Researcher: The target is an AraC-type transcriptional regulator from Klebsiella pneumoniae.

Target sequence: MLANDWRQPANQLTLSAASSLLLTHLIQHYSTVQWRLPTVTGGLAPGVKRHVLAWIDAHLDQPLTLADLAQQAGLSEFHFARMFRQSLNMAPHQYVMQQRMAKAQNLICHSALPLTEIALACGFSSPSHFSHRVKAATGLTPSQLRAAQRG

Starting minibinder: SSLVEILLSMSVSEVVDVFAQIIKKIGKESGSDDAEKYIEKLKGYEKKELDRSIKILKLLEIFVIYALNYSDNEQLVALFVELYKFIKEEIKKQ

Predicted starting complex, target first:
């Protein structure tokens, strides 16, 4: 079934459906093989980890690419991302977004800065993305969160 | 190994299409805005004058780096990291 559907793409919608089925099949097939991640022998060295995390904290207001972070660690992107996941138990982008959200929540609750300025200070590129992320994290829009904490 | 056989039997265009679709899904789930840049990189290999197996390896590399940076699906990441490492070693033996 899946191999036949995969081999007969006709248009964008057909390819999308076949690609989704293929992805699901691949993940399920290899999940049952139970690939073990290698025993960790090389998370980020403690000094490197400390430096990279401090650098992230100092530059949350700017675009942070995987290349930027890898350069701070002195590693290739592939090697850095693997070591980072091992040390932090999350993808580099997930960590950055988590730190941005923590900073945003603190500024929403403890400053009088306009919400648009907080979004920029925390590196969010659009007001709607910022509001969506805050609501997903706290259950409240930025305005509601500010009102609730000050009230 | 059956995933290796599938990938090595696919055309470069088919691999690009599959990886682009997975990158789009990861990008939506992670909130990343650079999915299109990675998809552009994948598409750049369709017309390059390189051996097909080397194109497949480069496409895997682009995909794995994106997945490592953005995906919270550890089984997907682990699978494709091991697949990339395996194919890289097989090509080195040639």
């Amino acid at each position: 079934m899946l191999a036949n559907d995969w081999r007969q793409p006709a248009n964008q919608l057909t390819l999308s459906a076949a690609s989704s089925l293929l992805l699901t099949h691949l993940i399920q097939h290899y999940s049952t093989v139970q690939w073990r991640l290698p025993t960790v022998t090389g998370g980020l060295a403690p000094g490197v980890k400390r430096h990279v995390l401090a650098w992230i904290d100092a530059h949350l207001d700017q675009p942070l690419t995987l290349a930027d972070l890898a350069q701070q660690a002195g590693l290739s992107e592939f090697h850095f991302a693997r070591m980072f996941r091992q040390s932090l138990n999350m993808a580099p982008h997930q960590y950055v977004m988590q730190q941005r959200m923590a900073k945003a929540q603190n500024l929403i609750c403890h400053s009088a800065l306009p919400l648009t300025e907080i979004a920029l200070a925390c590196g969010f590129s659009s007001p709607s993305h910022f509001s969506h992320r805050v609501k997903a994290a706290t259950g409240l829009t930025p305005s509601q969160l500010r009102a609730a904490q000050r009230g | 190994s059956s995933l290796v056989e599938i990938l090595l039997s696919m055309s470069v265009s088919e691999v690009v299409d599959v990886f682009a679709q997975i990158i789009k899904k990861i990008g939506k789930e992670s909130g990343s805005d650079d999915a299109e840049k990675y998809i552009e990189k994948l598409k750049g290999y369709e017309k390059k004058e390189l051996d097909r197996s080397i194109k497949i390896l480069k496409l895997l590399e682009i995909f794995v780096i994106y997945a490592l940076n953005y995906s919270d699906n550890e089984q997907l990441v682990a699978l494709f990291v091991e697949l990339y490492k395996f194919i890289k070693e097989e090509i080195k033996k040639q």

Modeller: All structures and binding effects here are computed predictions, not experimental findings.

Researcher: What does L79->F/E82->D do to the binder?

Modeller: The predicted effect is negative. Both mutations are in helix 5. Position 79 trades the target's Y30 and W35 for L26 and H29, while the shorter D82 leaves W35 for a salt bridge with target R36. Losing both contacts with that tryptophan may outweigh the gains.

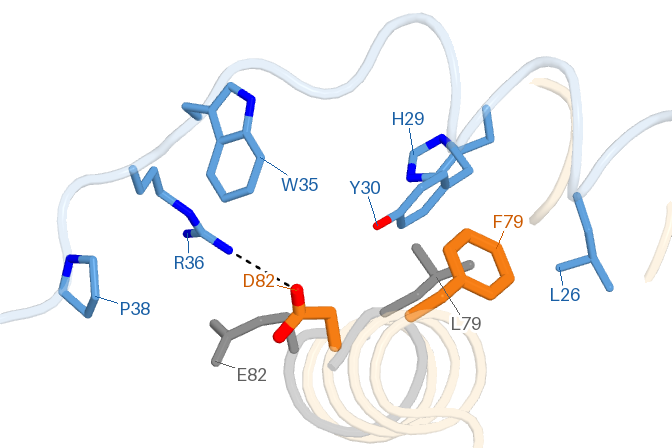
L79->F/E82->D near target L26, H29, Y30, W35 and R36, with old side chains gray, new ones orange and target residues blue. Each close-up shows one of several predicted models, with close polar atoms joined by dashes; the text counts only contacts that most of the models share.

Researcher: And V18->E/L68->H?

Modeller: It ranks far lower, with no reliable placement on the target. V18 in helix 2 lies against target L22, and L68 in helix 4 against target F78, A81 and R82. Polar replacements could disrupt either greasy contact.

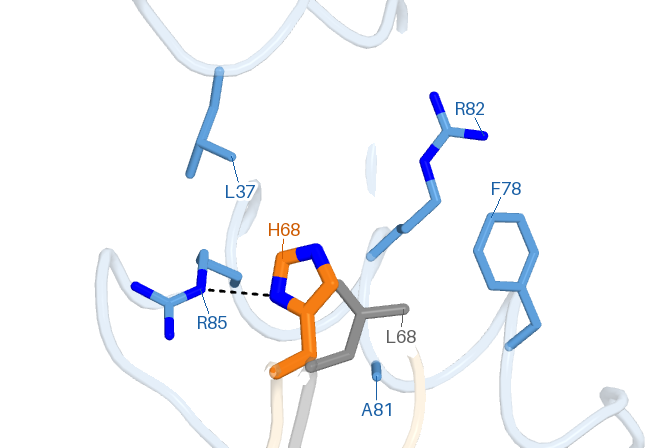
L68->H beside target F78, A81, R82 and R85.

Researcher: What about L68->I alone?

Modeller: Predicted binding is sharply reduced, and the docking is again uncertain. Isoleucine is as hydrophobic as leucine but branches nearer the backbone, so shape probably matters here. L68 also makes a backbone hydrogen bond to target R85, which a poorer fit might disturb.

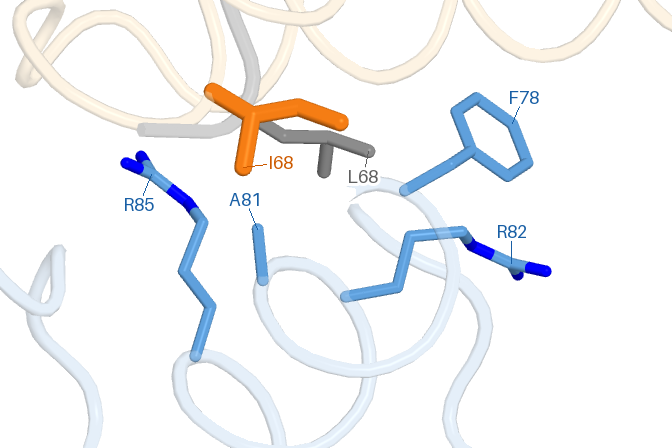
L68->I with target F78, A81, R82 and R85.

Researcher: How does M10->F/D72->G/L79->F fare?

Modeller: It ranks higher and becomes the working design. Loop residue M10 has no consistent partner, whereas F10 lies against target A18, L21 and L22. F79 now reaches target L26 and H29 while keeping Y30 and W35. Position 72, in another loop, only grazes the target either way. Broader hydrophobic packing is a plausible cause, but no mutation can take sole credit, and F79 also appears in the lower-ranked first mutant.

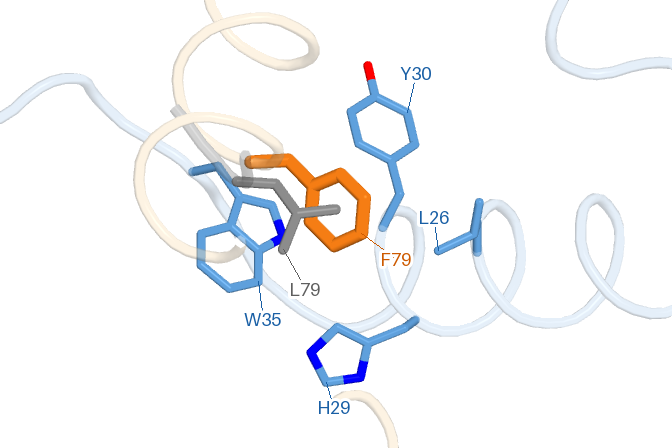
L79->F among target L26, H29, Y30 and W35.

Researcher: What happens with L3->F/E14->V/L76->N?

Modeller: The predicted effect is strongly negative, leaving no trustworthy pose. In the working design, L3 in helix 1 touches target L26 and H29, E14 in helix 2 touches A18, and L76 in helix 5 touches W6. A ring at 3 may crowd its site, or polar N76 may suit the tryptophan poorly.

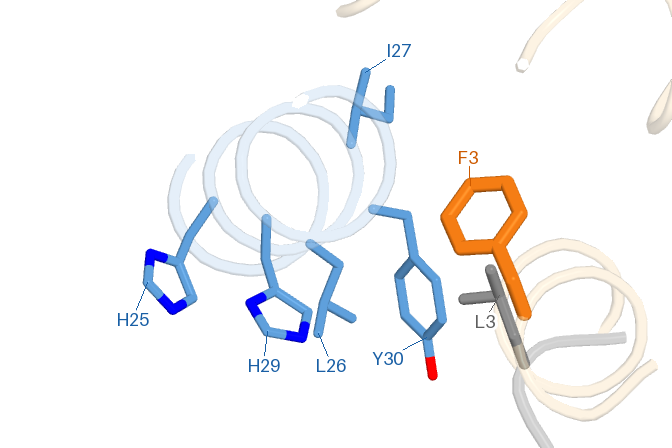
L3->F near target H25, L26, H29 and Y30.

Researcher: And D17->E/K85->E?

Modeller: Predicted binding is improved, so both are carried forward. In helix 2, D17 only hydrogen-bonds to target S19. The longer E17 keeps that bond, adds others to the side chain and backbone of S16, and rests against L15 and S19. In helix 5, K85 sits near the like-charged target R82, whereas E85 forms a salt bridge with it. Either mutation, or both, could be responsible.

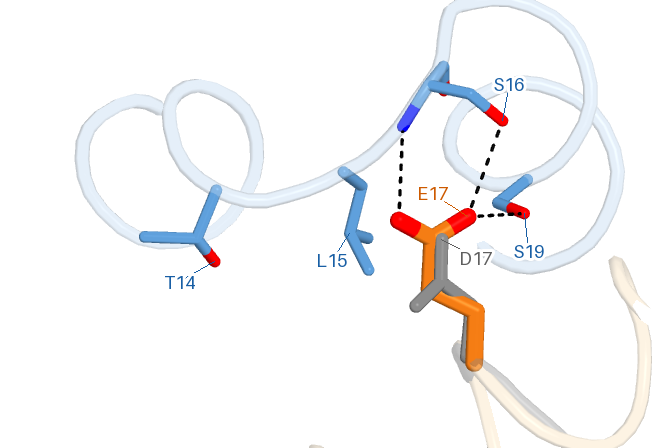
D17->E beside target T14, L15, S16 and S19.

Researcher: What of I65->Y/E74->D/F80->Q?

Modeller: This mutant ranks much lower and has no dependable binding mode. I65 in helix 4 contacts target F78. In helix 5, E74 pairs with target R85 and touches L37, while F80 meets L26. Added bulk, a shorter acid and a lost aromatic ring are all suspects.

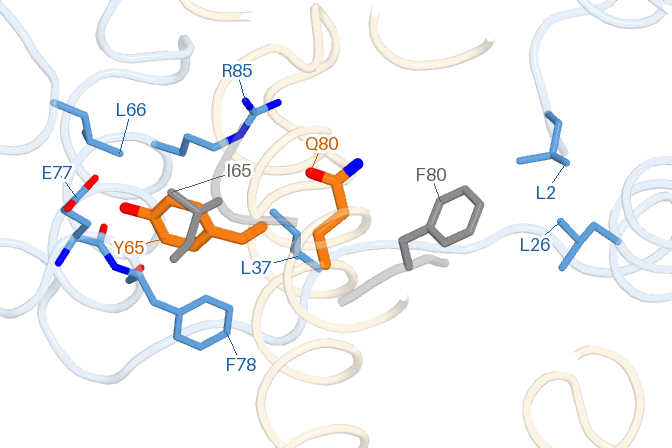
I65->Y/F80->Q overlaid on the working design's pose, with target L26, E77 and F78.

Researcher: How about F10->M/Q21->N/L68->D?

Modeller: Predicted binding is greatly reduced, and the binder cannot be placed with confidence. The mutant removes the F10 ring from target A18, L21, L22 and H25, and puts a charge where L68 meets target F78. Both seem likelier causes than shortening Q21, which only brushes target N11 and L15.

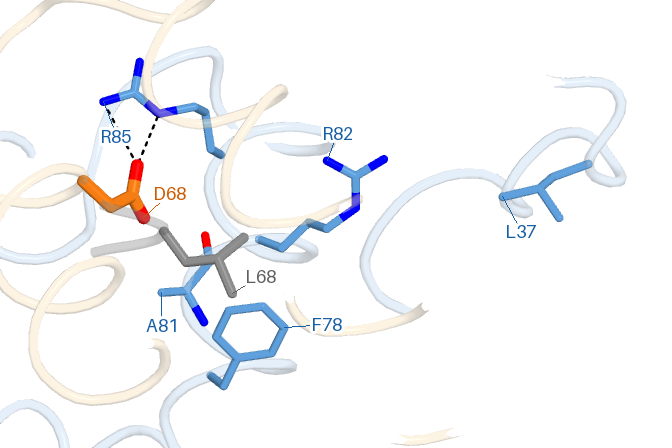
L68->D near target F78, A81, R82 and R85.

Researcher: What does E17->W/I65->T/L76->M give?

Modeller: A large negative predicted effect. W17 still touches target S16 and S19 but loses glutamate's hydrogen bonds. T65 meets target E77 instead of F78, and M76 slips off W6. Binder V81 also leaves F78. A new hydrogen bond from binder Y38 to target E77 apparently cannot compensate.

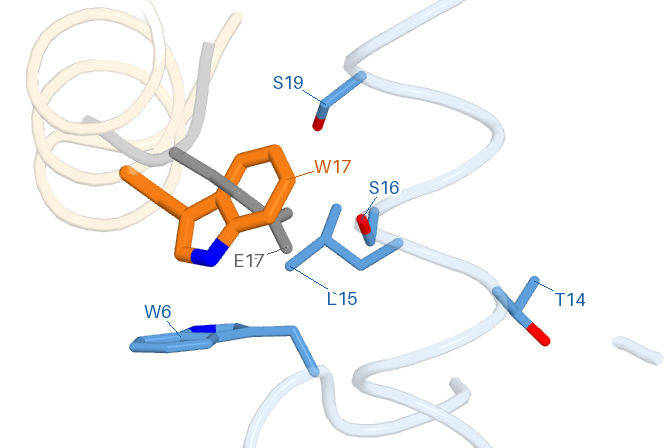
E17->W with target L15, S16 and S19.

Researcher: And A78->E/F80->L/E85->F, all in helix 5?

Modeller: It ranks lower. The binder's small A78 nestles against target W35, R36 and L37, but E78 keeps only L37. L80 no longer reaches target L26, and F85 exchanges the R82 salt bridge for contact with target F78. Thinner packing along this helix may explain the drop, as may the lost charge pair.

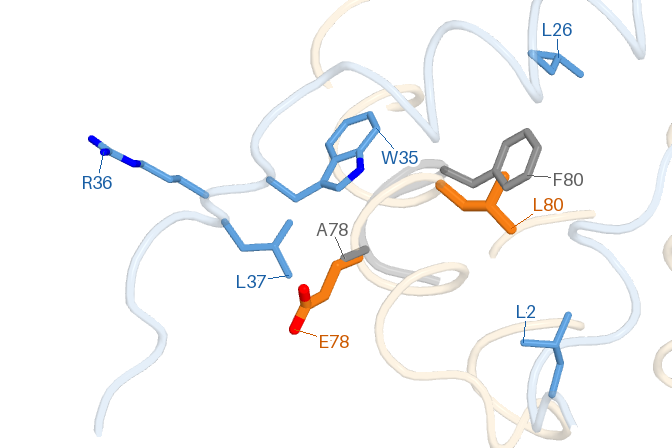
A78->E/F80->L beside target L26, W35, R36 and L37.

Researcher: What comes of F10->W/A78->V?

Modeller: Predicted binding is reduced. Both side chains grow, yet touch less: W10 retains only target L22, and V78 has no stable partner. Binder E17 also loses target S19. Although other helix 5 residues pick up contacts, the larger groups seem to fit less well.

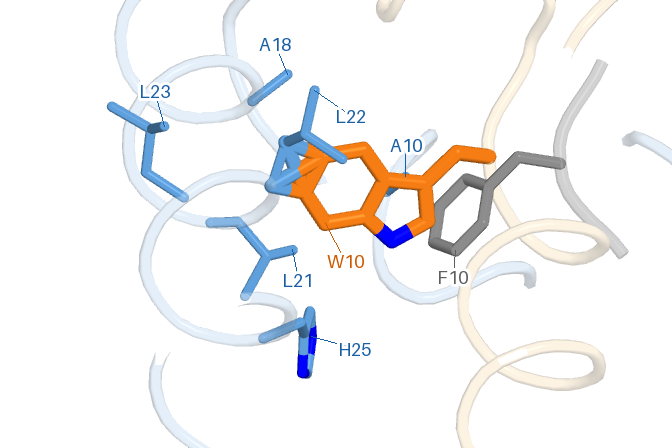
F10->W near target A18, L21, L22 and H25.

Researcher: And S30->E/L68->K?

Modeller: The predicted effect is heavily negative, with no convincing pose. S30 in helix 2 bonds to target H93 through its backbone, which glutamate could in principle preserve. Lysine at 68 brings positive charge near target R82 and R85 in place of leucine's snug packing, making it the stronger suspect.

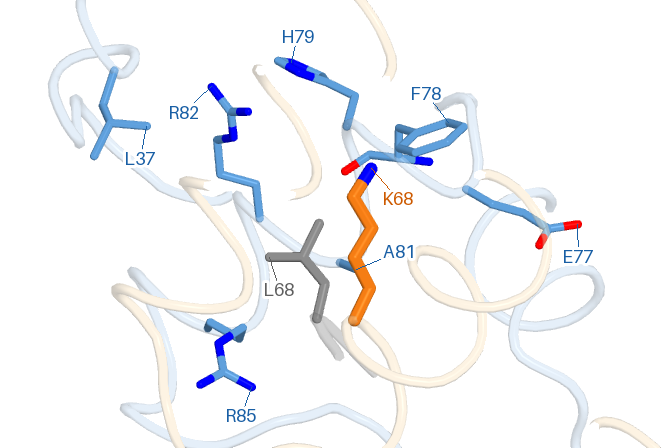
L68->K with target F78, A81, R82 and R85.

Researcher: How does L68->Y/Y70->T/Q75->Y do?

Modeller: It ranks far lower, and its position on the target is unresolved. Y70 in helix 4 normally rests on target H93, while Q75 in helix 5 touches W35 and hydrogen-bonds to the V33 backbone. Both sites could suffer, but the result also fits position 68 needing leucine's particular shape.

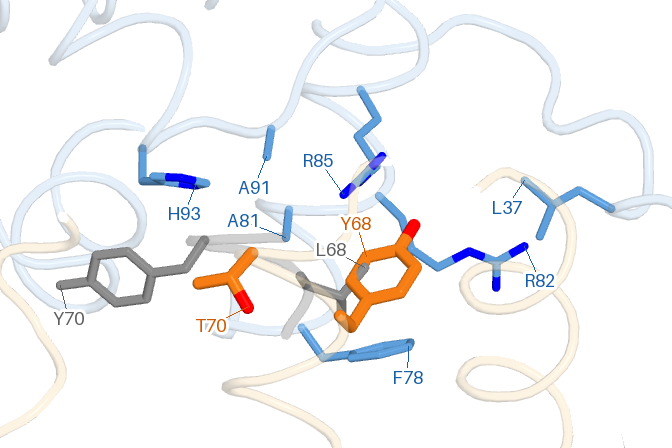
L68->Y/Y70->T near target F78, R82, R85 and H93.

Researcher: What about F79->H?

Modeller: Predicted binding is reduced. H79 touches target S31 instead of L26, Y30 and W35. The binder shifts, and its V77 and A78 lose target L37. As this is a lone mutation, it suggests that the patch favors a nonpolar side chain over a smaller, polar ring.

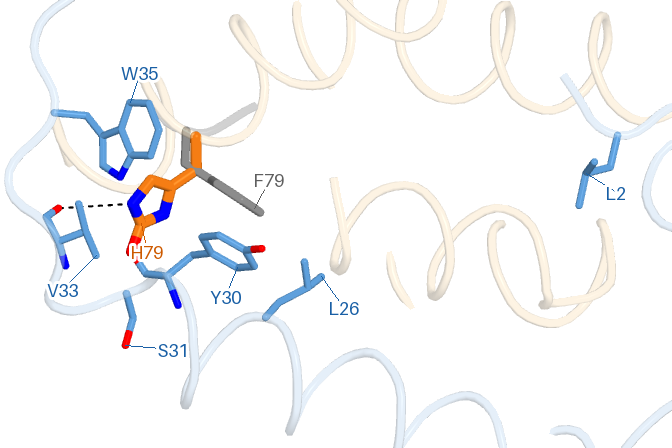
F79->H with target L26, Y30, S31 and W35.

Researcher: And K25->I?

Modeller: The predicted effect is positive, and this becomes the working design. Both residues lie against target W6 from helix 2, but isoleucine offers the ring a compact, uncharged surface. Nearby, binder Q21 gains packing and a hydrogen bond with target N11, the latter to its backbone. The mutation accounts for the gain, perhaps partly by settling this neighbor.

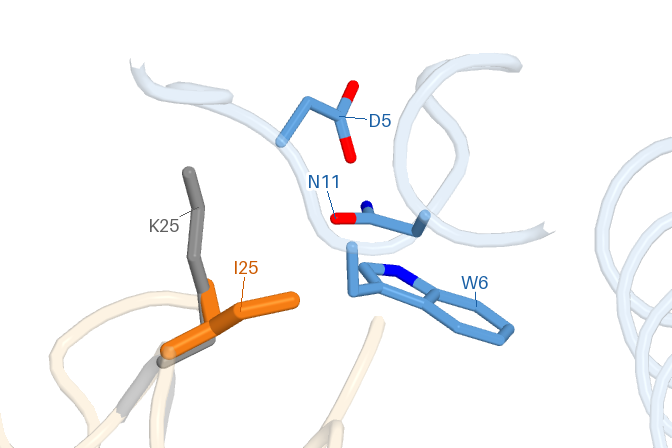
K25->I beside target D5, W6 and N11.

Researcher: What happens with E14->W/I65->L/N69->H?

Modeller: It ranks much lower. W14 moves from target A18 to L15 and S19, losing a backbone hydrogen bond to S19. L65 keeps target E77 and F78. H69, in helix 4, adds target P92 and retains the backbone-to-backbone bond with H93, but loses asparagine's additional bond to that backbone. The pose shifts, and binder I6, L7 and F10 each lose a contact on the target's L21–H25 stretch, which may contribute.

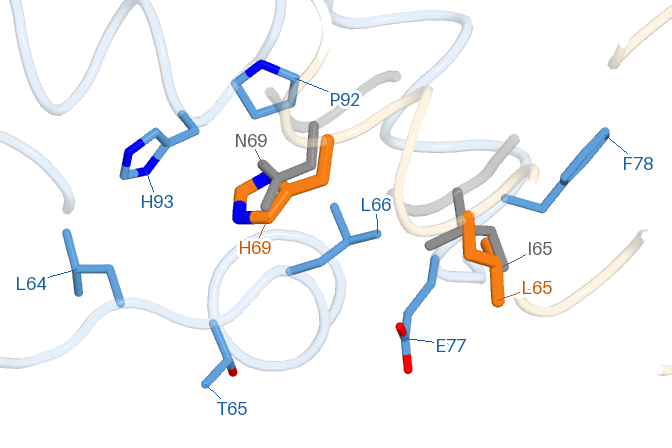
I65->L/N69->H near target L66, E77, F78, P92 and H93.

Researcher: Which design is best overall?

Modeller: The one carrying M10->F/D17->E/K25->I/D72->G/L79->F/K85->E. It ranks far higher than the start and has a confidently predicted interface.

Final sequence: SSLVEILLSFSVSEVVEVFAQIIKIIGKESGSDDAEKYIEKLKGYEKKELDRSIKILKLLEIFVIYALNYSGNEQLVAFFVELYEFIKEEIKKQ

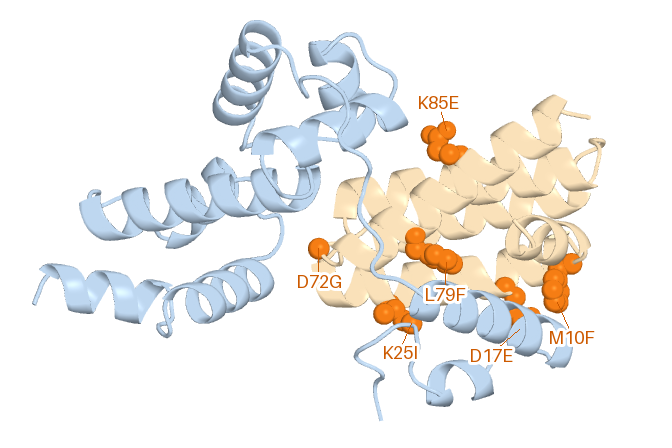
The final complex, with the target pale blue, the binder pale orange and side chains that differ from the start as orange spheres.

Researcher: What does this target want from a binder?

Modeller: The predictions favor well-fitted hydrophobic side chains on several patches. Leucine at 68 meets target F78, A81 and R82, and even isoleucine substitutes poorly. Phenylalanine at 79 spans target L26, H29, Y30 and W35, and isoleucine at 25 suits target W6. Single mutations support those choices. Combined mutations suggest phenylalanine at 10 for target L21, L22 and H25, a small alanine at 78, and keeping I65, L76 and F80.

Around these, the favored design has polar partners: E17 for target S16 and S19, N69 for the H93 backbone, and E74 for R85. Glutamate at 85 avoids a like charge near target R82, though its salt bridge does not appear in the final model. The predictions argue against replacing L68, putting polar groups on the hydrophobic patches, adding bulk at 10 or 78, and trading hydrogen-bonding residues for large rings.